Q: The target is a TonB-dependent receptor from Bacteroidales, possibly a single domain of it.

Target sequence: MISGRVISTEKEVVDFATVYLKGTSYGCSTNEKGLYHIQAPAGEYTLVVTAVGYKTVERKVRLIADDRVKENLVIAPLVTELGEVTVTTSGVSESINPHSMP

Starting minibinder: SNSESDESFAAKLRRLIAKMKVHAKQKLPDAPEIVRDIESRLDDFFEKNGGATSAKGKRKTIRKLSKLYSSLLIEGLAEAEALKKAAQ

This is the structural model for those sequences.
Amino acid sequence: MISGRVISTEKEVVDFATVYLKGTSYGCSTNEKGLYHIQAPAGEYTLVVTAVGYKTVERKVRLIADDRVKENLVIAPLVTELGEVTVTTSGVSESINPHSMP
Amino acid sequence: SNSESDESFAAKLRRLIAKMKVHAKQKLPDAPEIVRDIESRLDDFFEKNGGATSAKGKRKTIRKLSKLYSSLLIEGLAEAEALKKAAQ
């Protein structure tokens, strides 16, 4: 099992990123807290994180049977735009779109 | 207030999907058929789910979309890799 958190170089949580093992169908999205969890067989993998508006990061990881690997990932925005919030559960709370509902 | 500033939830959802389409093209530059399938499935998602009105429903819609897109992208990347190997 591989788990961890994805944050930006700006120290913000990156929700709804795609984290996967290169060349396989093992992967998931990050949640609202930037957390991810991948269950995969033992082996050597390239762990990839990619997200809309961010540069892709790759990291080699080795997974041993019945082991737990923690890999926290840091990704950089393609364009640094302070104040733009990805559409997330927190983004529903008025961020980019004073989307206070009537 | 569904009369938010200048953008409705449907508009925000459409914009996020447009960004996902651009991202898919960047990740699958040599697999236009796979990208078109991803785009079609994202459009279908919007048609079925773009009408959420409650805060809870909107959050659930965003979560569903993000999970769908990650699944489509992961499967698309795996498919593209398999096609390259078959062509060798």
């Amino acid at each position: 099992m591989i788990s961890g958190r994805v944050i930006s170089t700006e120290k913000e949580v990156v929700d709804f990123a795609t984290v996967y093992l290169k060349g396989t169908s093992y992967g998931c999205s990050t949640n609202e807290k930037g957390l991810y969890h991948i269950q995969a067989p033992a082996g050597e993998y390239t762990l990839v994180v990619t997200a809309v508006g961010y540069k892709t990061v790759e990291r080699k990881v080795r997974l041993i049977a019945d082991d737990r690997v923690k890999e926290n990932l840091v990704i950089a925005p393609l364009v640094t735009e302070l104040g733009e919030v990805t559409v997330t559960t927190s983004g529903v709370s008025e961020s980019i779109n004073p989307h206070s509902m009537p | 207030s569904n009369s938010e500033s200048d953008e409705s939830f449907a508009a925000k959802l459409r914009r996020l999907i447009a960004k996902m389409k651009v991202h898919a093209k960047q990740k699958l530059p040599d697999a236009p058929e796979i990208v078109r399938d991803i785009e079609s499935r994202l459009d279908d998602f919007f048609e079925k789910n773009g009408g959420a009105t409650s805060a809870k429903g909107k959050r659930k819609t965003i979560r569903k979309l993000s999970k769908l897109y990650s699944s489509l992208l992961i499967e698309g990347l795996a498919e593209a890799e398999a096609l390259k190997k078959a062509a060798q």

All structures and outcomes here are computed predictions, so real binding may differ.

What happens when the binder takes K19N, H23W, I62V and R63L?

A: The design ranks far worse, with no reliable pose. In the parent sequence, K19 and H23 lie against target V52, and H23 hydrogen-bonds to target T50. Binder I62 and R63 rest on target F16, with R63 also pairing with target E32. Leucine cannot keep that salt bridge, but any of these substitutions could be responsible.

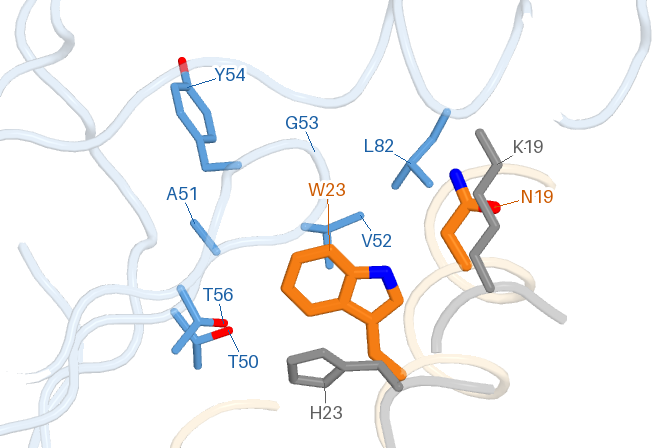
H23W and K19N near target T50, A51 and V52, with old side chains gray, new ones orange and target residues blue. Only one of the repeated predictions is pictured each time, with dashes for its possible hydrogen bonds; some don't hold up in repeat predictions, and the text doesn't count them.

Q: And S1Q, K12T, I62V and S70T?

A: Predicted affinity is far lower, and the binder has no dependable placement. Its S1 and K12 have no steady contacts to lose, whereas S70 hydrogen-bonds to target T18 and touches S29. Threonine's extra methyl may crowd that spot, though I62V could also matter.

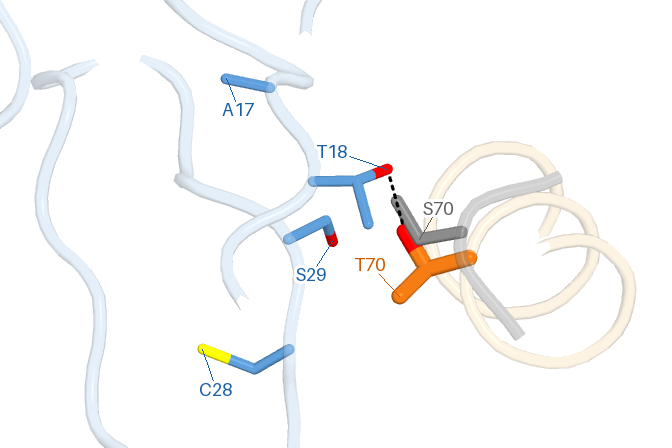
S70T beside target T18 and S29.

Q: How do L16Y, H23N, R59W and L77Y fare?

A: They score far below the parent sequence, leaving the pose uncertain. Binder L16 and R59 contribute little contact beforehand. Shortening H23 may break its hydrogen bond to target T50, and tyrosine may not fit where L77 meets target Y20.

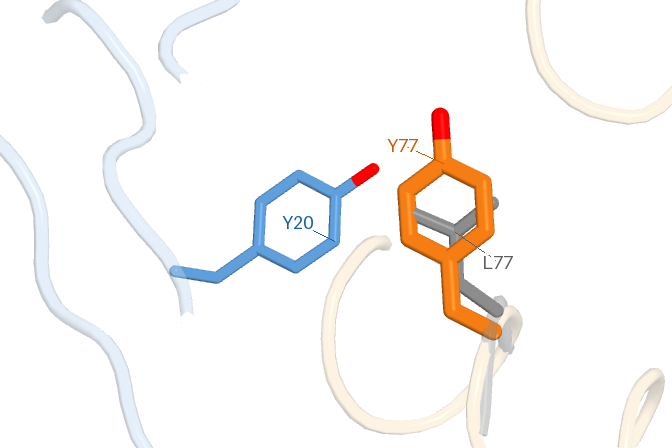
L77Y by target Y20, with the variant overlaid on the earlier pose.

Q: What does N2W do alone?

A: The ranking is about the same. Binder N2 has no steady partner, while tryptophan reaches target N97 in a shifted pose, with no evident benefit.

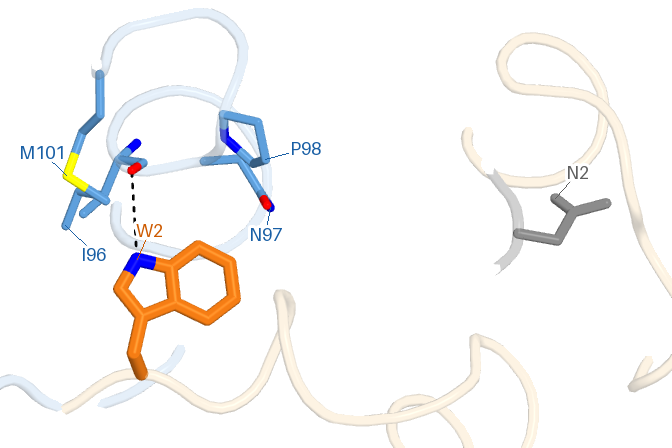
N2W near target N97 and P98, with the old binder overlaid on the new pose.

Q: What about S3E, K12Y, K58V and S70F?

A: This design ranks far worse and finds no convincing pose. Of the replaced binder residues, only S70 steadily touches the target. Phenylalanine removes its hydroxyl and puts a large ring by target T18 and S29, making it the likeliest cause.

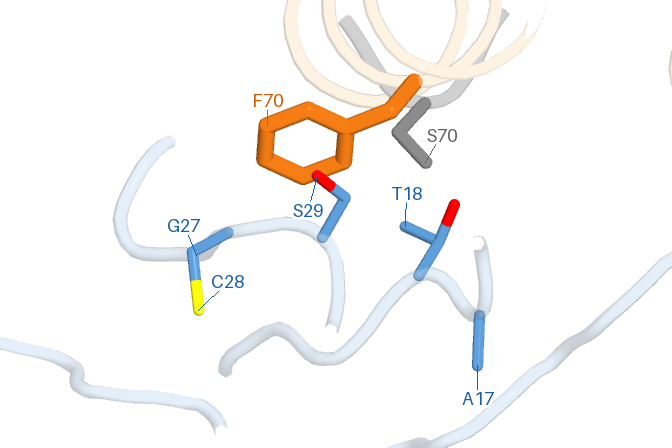
S70F among target T18, C28 and S29.

Q: And M20R with S66P?

A: Predicted affinity is far lower, with the placement unresolved. In the parent sequence, M20 grazes target V52 and S66 rests on target F16. Proline lacks the backbone NH that a helix needs, so it may distort the binder's third helix.

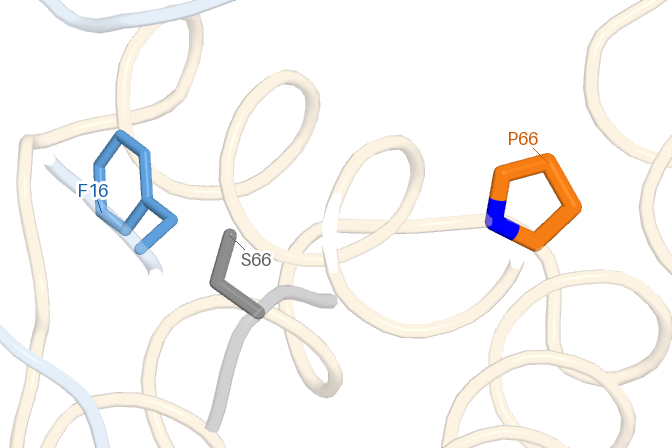
S66P by target F16, with the variant overlaid on the earlier pose.

Q: What if M20R comes with Q26R?

A: The pair scores far below the parent sequence, again without a trustworthy pose. Binder Q26 has no steady partner and M20 only brushes target V52, so the old contacts offer little explanation.

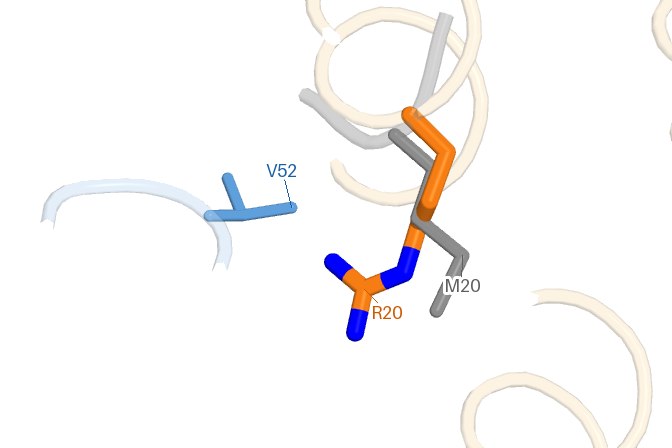
M20R near target V52.

Q: What comes of E4N, K12R, K27M and S66R?

A: The design ranks better and becomes the parent sequence. Binder R66 keeps serine's contact with target F16 and adds a salt bridge to target D15, plus a hydrogen bond to its backbone. Binder M27 gives up lysine's hydrogen bond to target T56 but lies against Y20 as well as T50. Binder N4 and R12 make no steady contact.

As the pose shifts, binder Y69 meets target V52, K19 largely leaves it, and S70 trades packing for a hydrogen bond to target S29. The charge pairing at D15 is a plausible source of the gain, though it is not isolated.

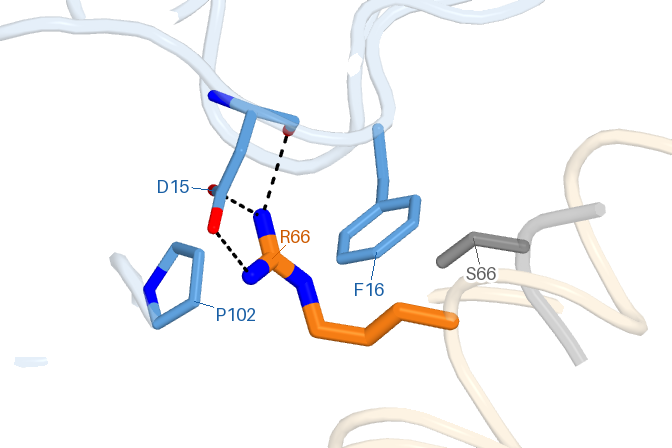
S66R beside target D15 and F16.

Q: How about K19D, M27W, I74S and E81D?

A: They rank far worse, and no reliable pose emerges. Serine would give up much of binder I74's hydrophobic cover over target T18, G27 and C28. Tryptophan may crowd M27's place by target Y20, and both aspartates shorten the binder's reach.

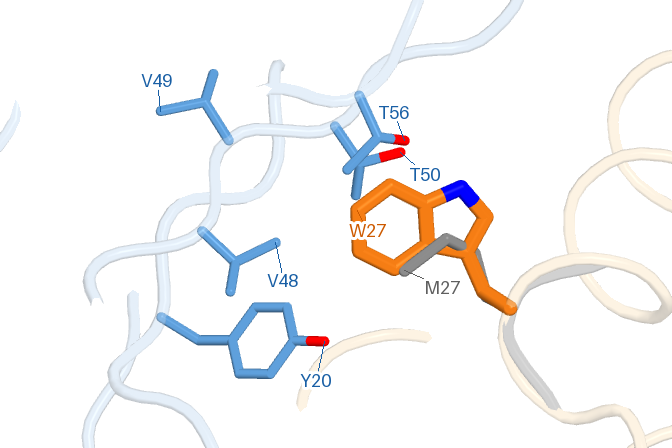
M27W near target Y20 and T50, with the variant overlaid on the earlier pose.

Q: What does V22T do?

A: Predicted affinity is higher, so T22 is carried forward. Neither side chain steadily touches the target, which suggests an indirect effect. The pose shifts, bringing binder E81 against target T24 while binder S70 loses its hydrogen bond to target T18.

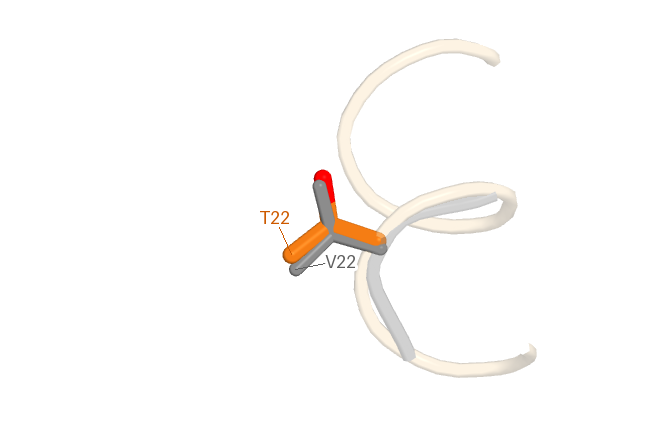
V22T, with the old binder overlaid on the new pose and no target residue close enough to draw.

Q: And R66P alone?

A: It scores far below the parent sequence. Proline still touches target F16, but the salt bridge and backbone hydrogen bond to target D15 disappear. Binder R63 and M27 also lose their packing on target F16 and Y20, respectively, and new contacts from binder S70 and I74 do not compensate. Both the missing charge and a strained helix probably count.

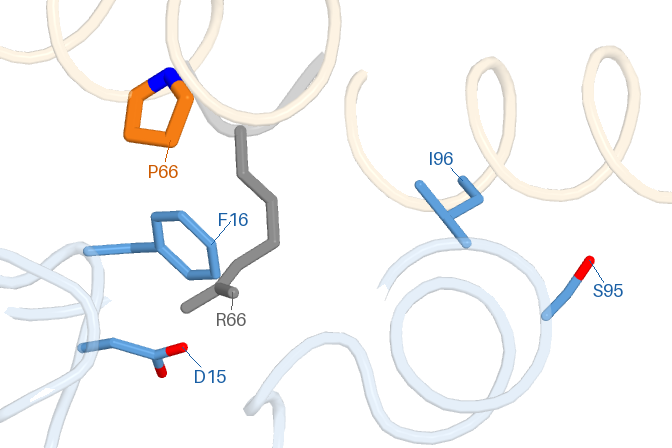
R66P beside target D15 and F16.

Q: What follows from L16Y, K67M, I74F and L77N?

A: The design ranks far worse. Binder F74 leaves isoleucine's place on target T18 and C28 and spreads over Y20, S25, Y26 and G27, perhaps because the ring fits the original spot poorly. Binder N77 still meets target Y20, but with a polar side chain. Binder M67 stays on target F16, and Y16 just grazes target V52.

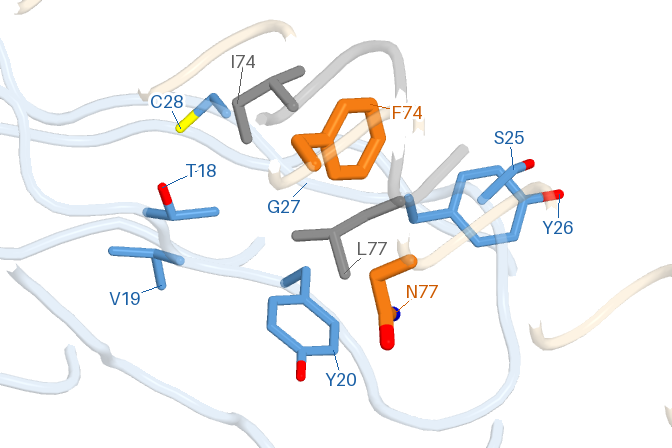
I74F and L77N near target T18, Y20, S25 and G27.

Q: What about the binder's E81D by itself?

A: Predicted affinity is far lower. Glutamate touches target G23 and T24, whereas aspartate reaches only G23 in a shifted pose. The charge is unchanged, so length or aspartate's weaker preference for helices may matter. This substitution could also have contributed to the earlier loss alongside K19D, M27W and I74S.

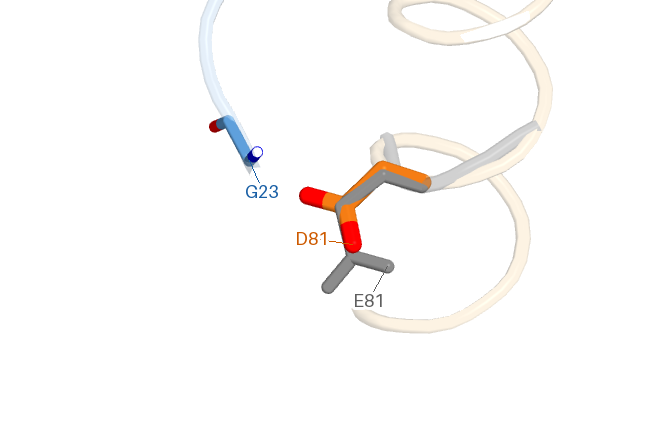
Binder E81D near target G23, with the old binder overlaid on the new pose.

Q: And I62T with A78E?

A: Together they score far below the parent sequence. Binder position 62 has no steady contact either way, and E78 touches target S25 as alanine does. Elsewhere, binder R66 loses its bonds to target D15, and S70 swaps its hydrogen bond from target S29 to the F16 backbone. The damage therefore looks indirect.

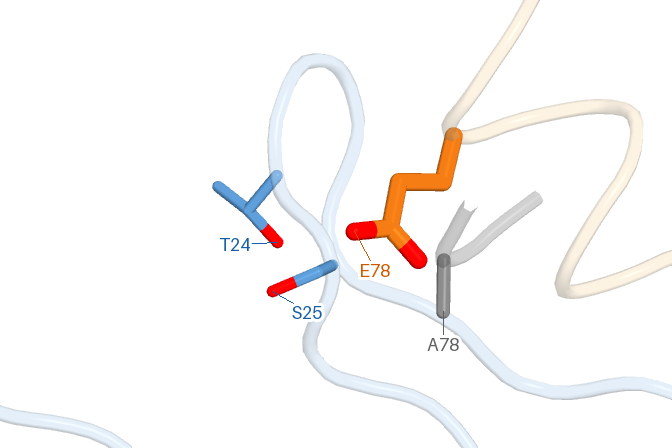
A78E beside target T24 and S25.

Q: Does D37Q make a difference?

A: The design ranks level with the parent sequence. This position in the binder's second helix has no steady target contact before or after.

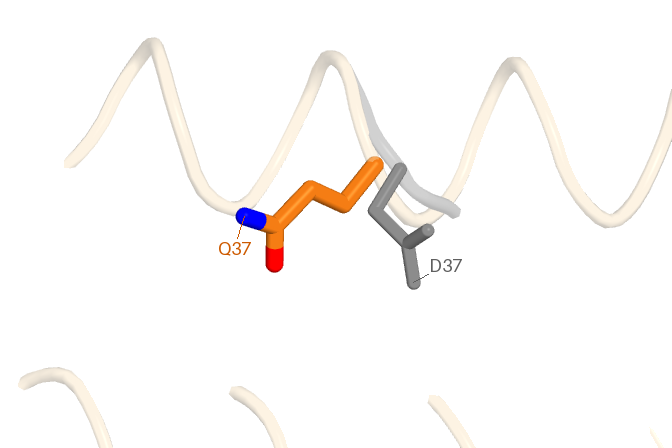
D37Q, with no target residue close enough to draw.

Q: How do R15Y, H23F, I62N and A78L do?

A: They rank worse. Binder F23 lies against target Y20, V48, T50 and T56, but cannot make histidine's hydrogen bond to T50. Binder L78 loses alanine's contact with target S25, Y15 only skims target L78, and N62 has no steady partner. Binder E81 also leaves target G23 and T24. Broader aromatic packing apparently does not offset these losses.

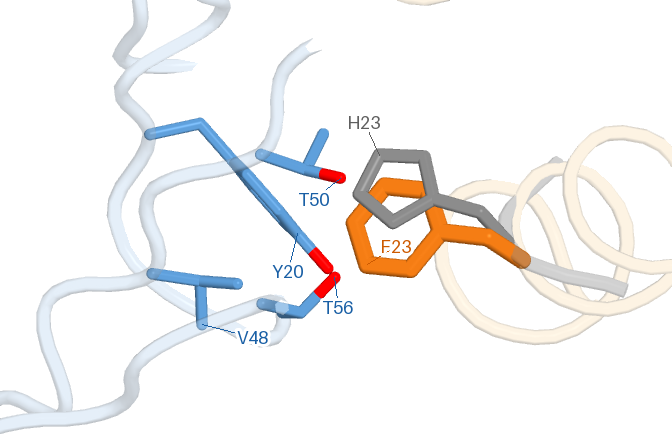
H23F among target Y20, V48, T50 and T56, with the old binder overlaid on the new pose.

Q: What happens with M20R and K67M?

A: Predicted affinity is higher, and this becomes the parent sequence, in a different pose. Where methionine only brushes target V52, binder R20 lies against it and forms a salt bridge with target E81. Binder M67 keeps lysine's contact with target F16, offering the ring an uncharged neighbor. Both substitutions appear earlier in designs that fare badly, so their value seems to depend on the surrounding sequence.

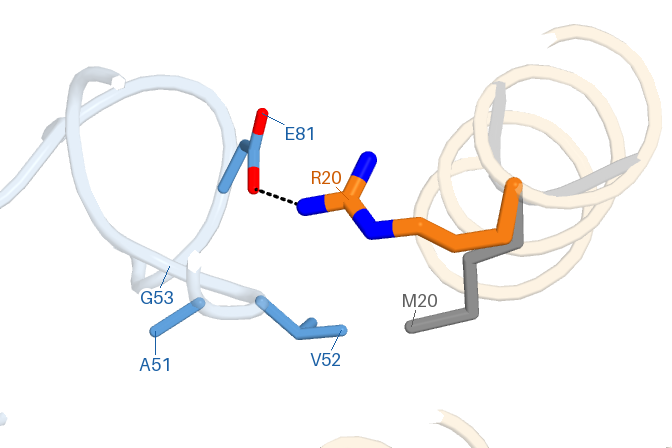
M20R near target V52 and E81, with the old binder overlaid on the new pose.

Q: And D6G with R20M?

A: This ranks far worse. The salt bridge to target E81 goes, methionine hardly reaches target V52, and the pose changes. Binder position 6 makes no steady contact either way, so losing R20 is the likelier cause, although glycine may have its own effect.

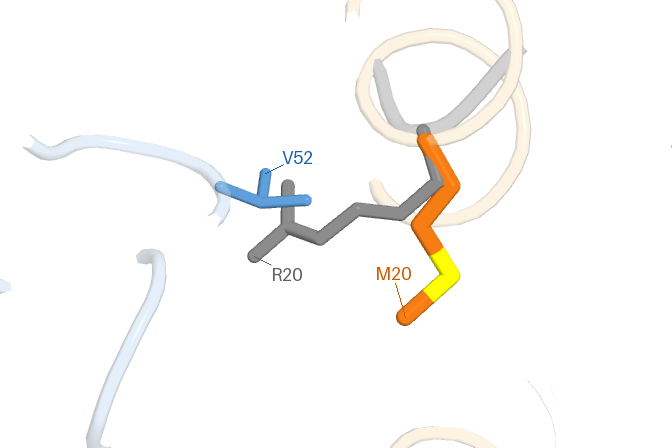
R20M near target V52, with the old binder overlaid on the new pose.

Q: What does L77F do?

A: Predicted affinity is essentially unchanged, and leucine stays. Phenylalanine keeps the contact with target S25 and adds one with Y20, so there seems to be room for a ring but no reward.

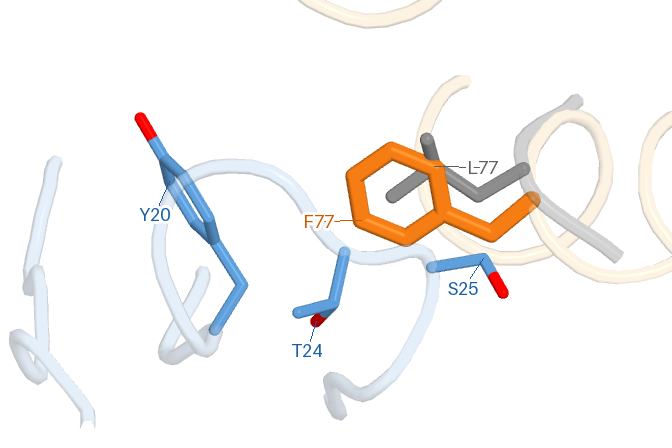
L77F beside target Y20 and S25.

Q: Which design is best overall?

A: The one carrying E4N, K12R, M20R, V22T, K27M, S66R and K67M. It ranks far better than the start and has a confidently predicted interface.

Its sequence: SNSNSDESFAARLRRLIAKRKTHAKQMLPDAPEIVRDIESRLDDFFEKNGGATSAKGKRKTIRKLRMLYSSLLIEGLAEAEALKKAAQ

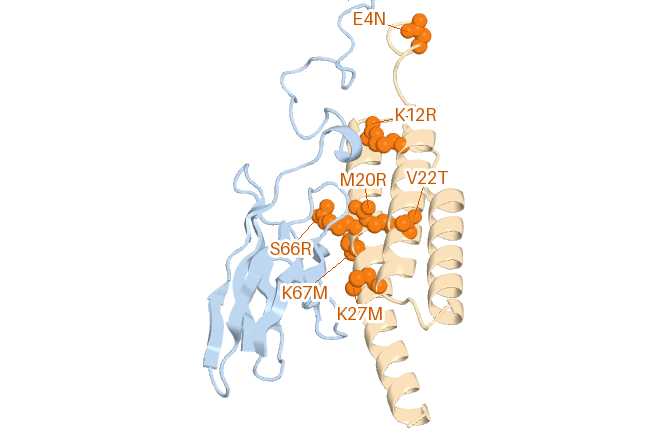
The final complex, with the target pale blue, the binder pale orange and side chains that differ from the start as orange spheres.

Q: What does this target want from a binder?

A: The predictions favor long, positively charged side chains at two acidic sites. Binder R66 bonds to target D15, supported by R63, and also lies against F16, A51 and V52. Binder R20 and K19 pair with target E81, while R12 and R15 hydrogen-bond to the neighboring backbone at L82 and T80.

Hydrophobic residues cover the rest, with binder M67 on target F16, M27 on Y20, I74 on T18, G27 and C28, and L77 on S25. Polar groups fit among them: the small binder S70 hydrogen-bonds to target T18, S29 and the F16 backbone, and H23 to target Y20. Away from the contacts, the predictions favor threonine over valine at binder position 22.

They argue most directly against proline at binder position 66 and shortening binder E81 to aspartate. Designs that give up R20, enlarge S70 or replace H23 or I74 also rank worse, though always with other substitutions present. Extra aromatic contact alone, at binder position 2 or 77, brings no predicted gain.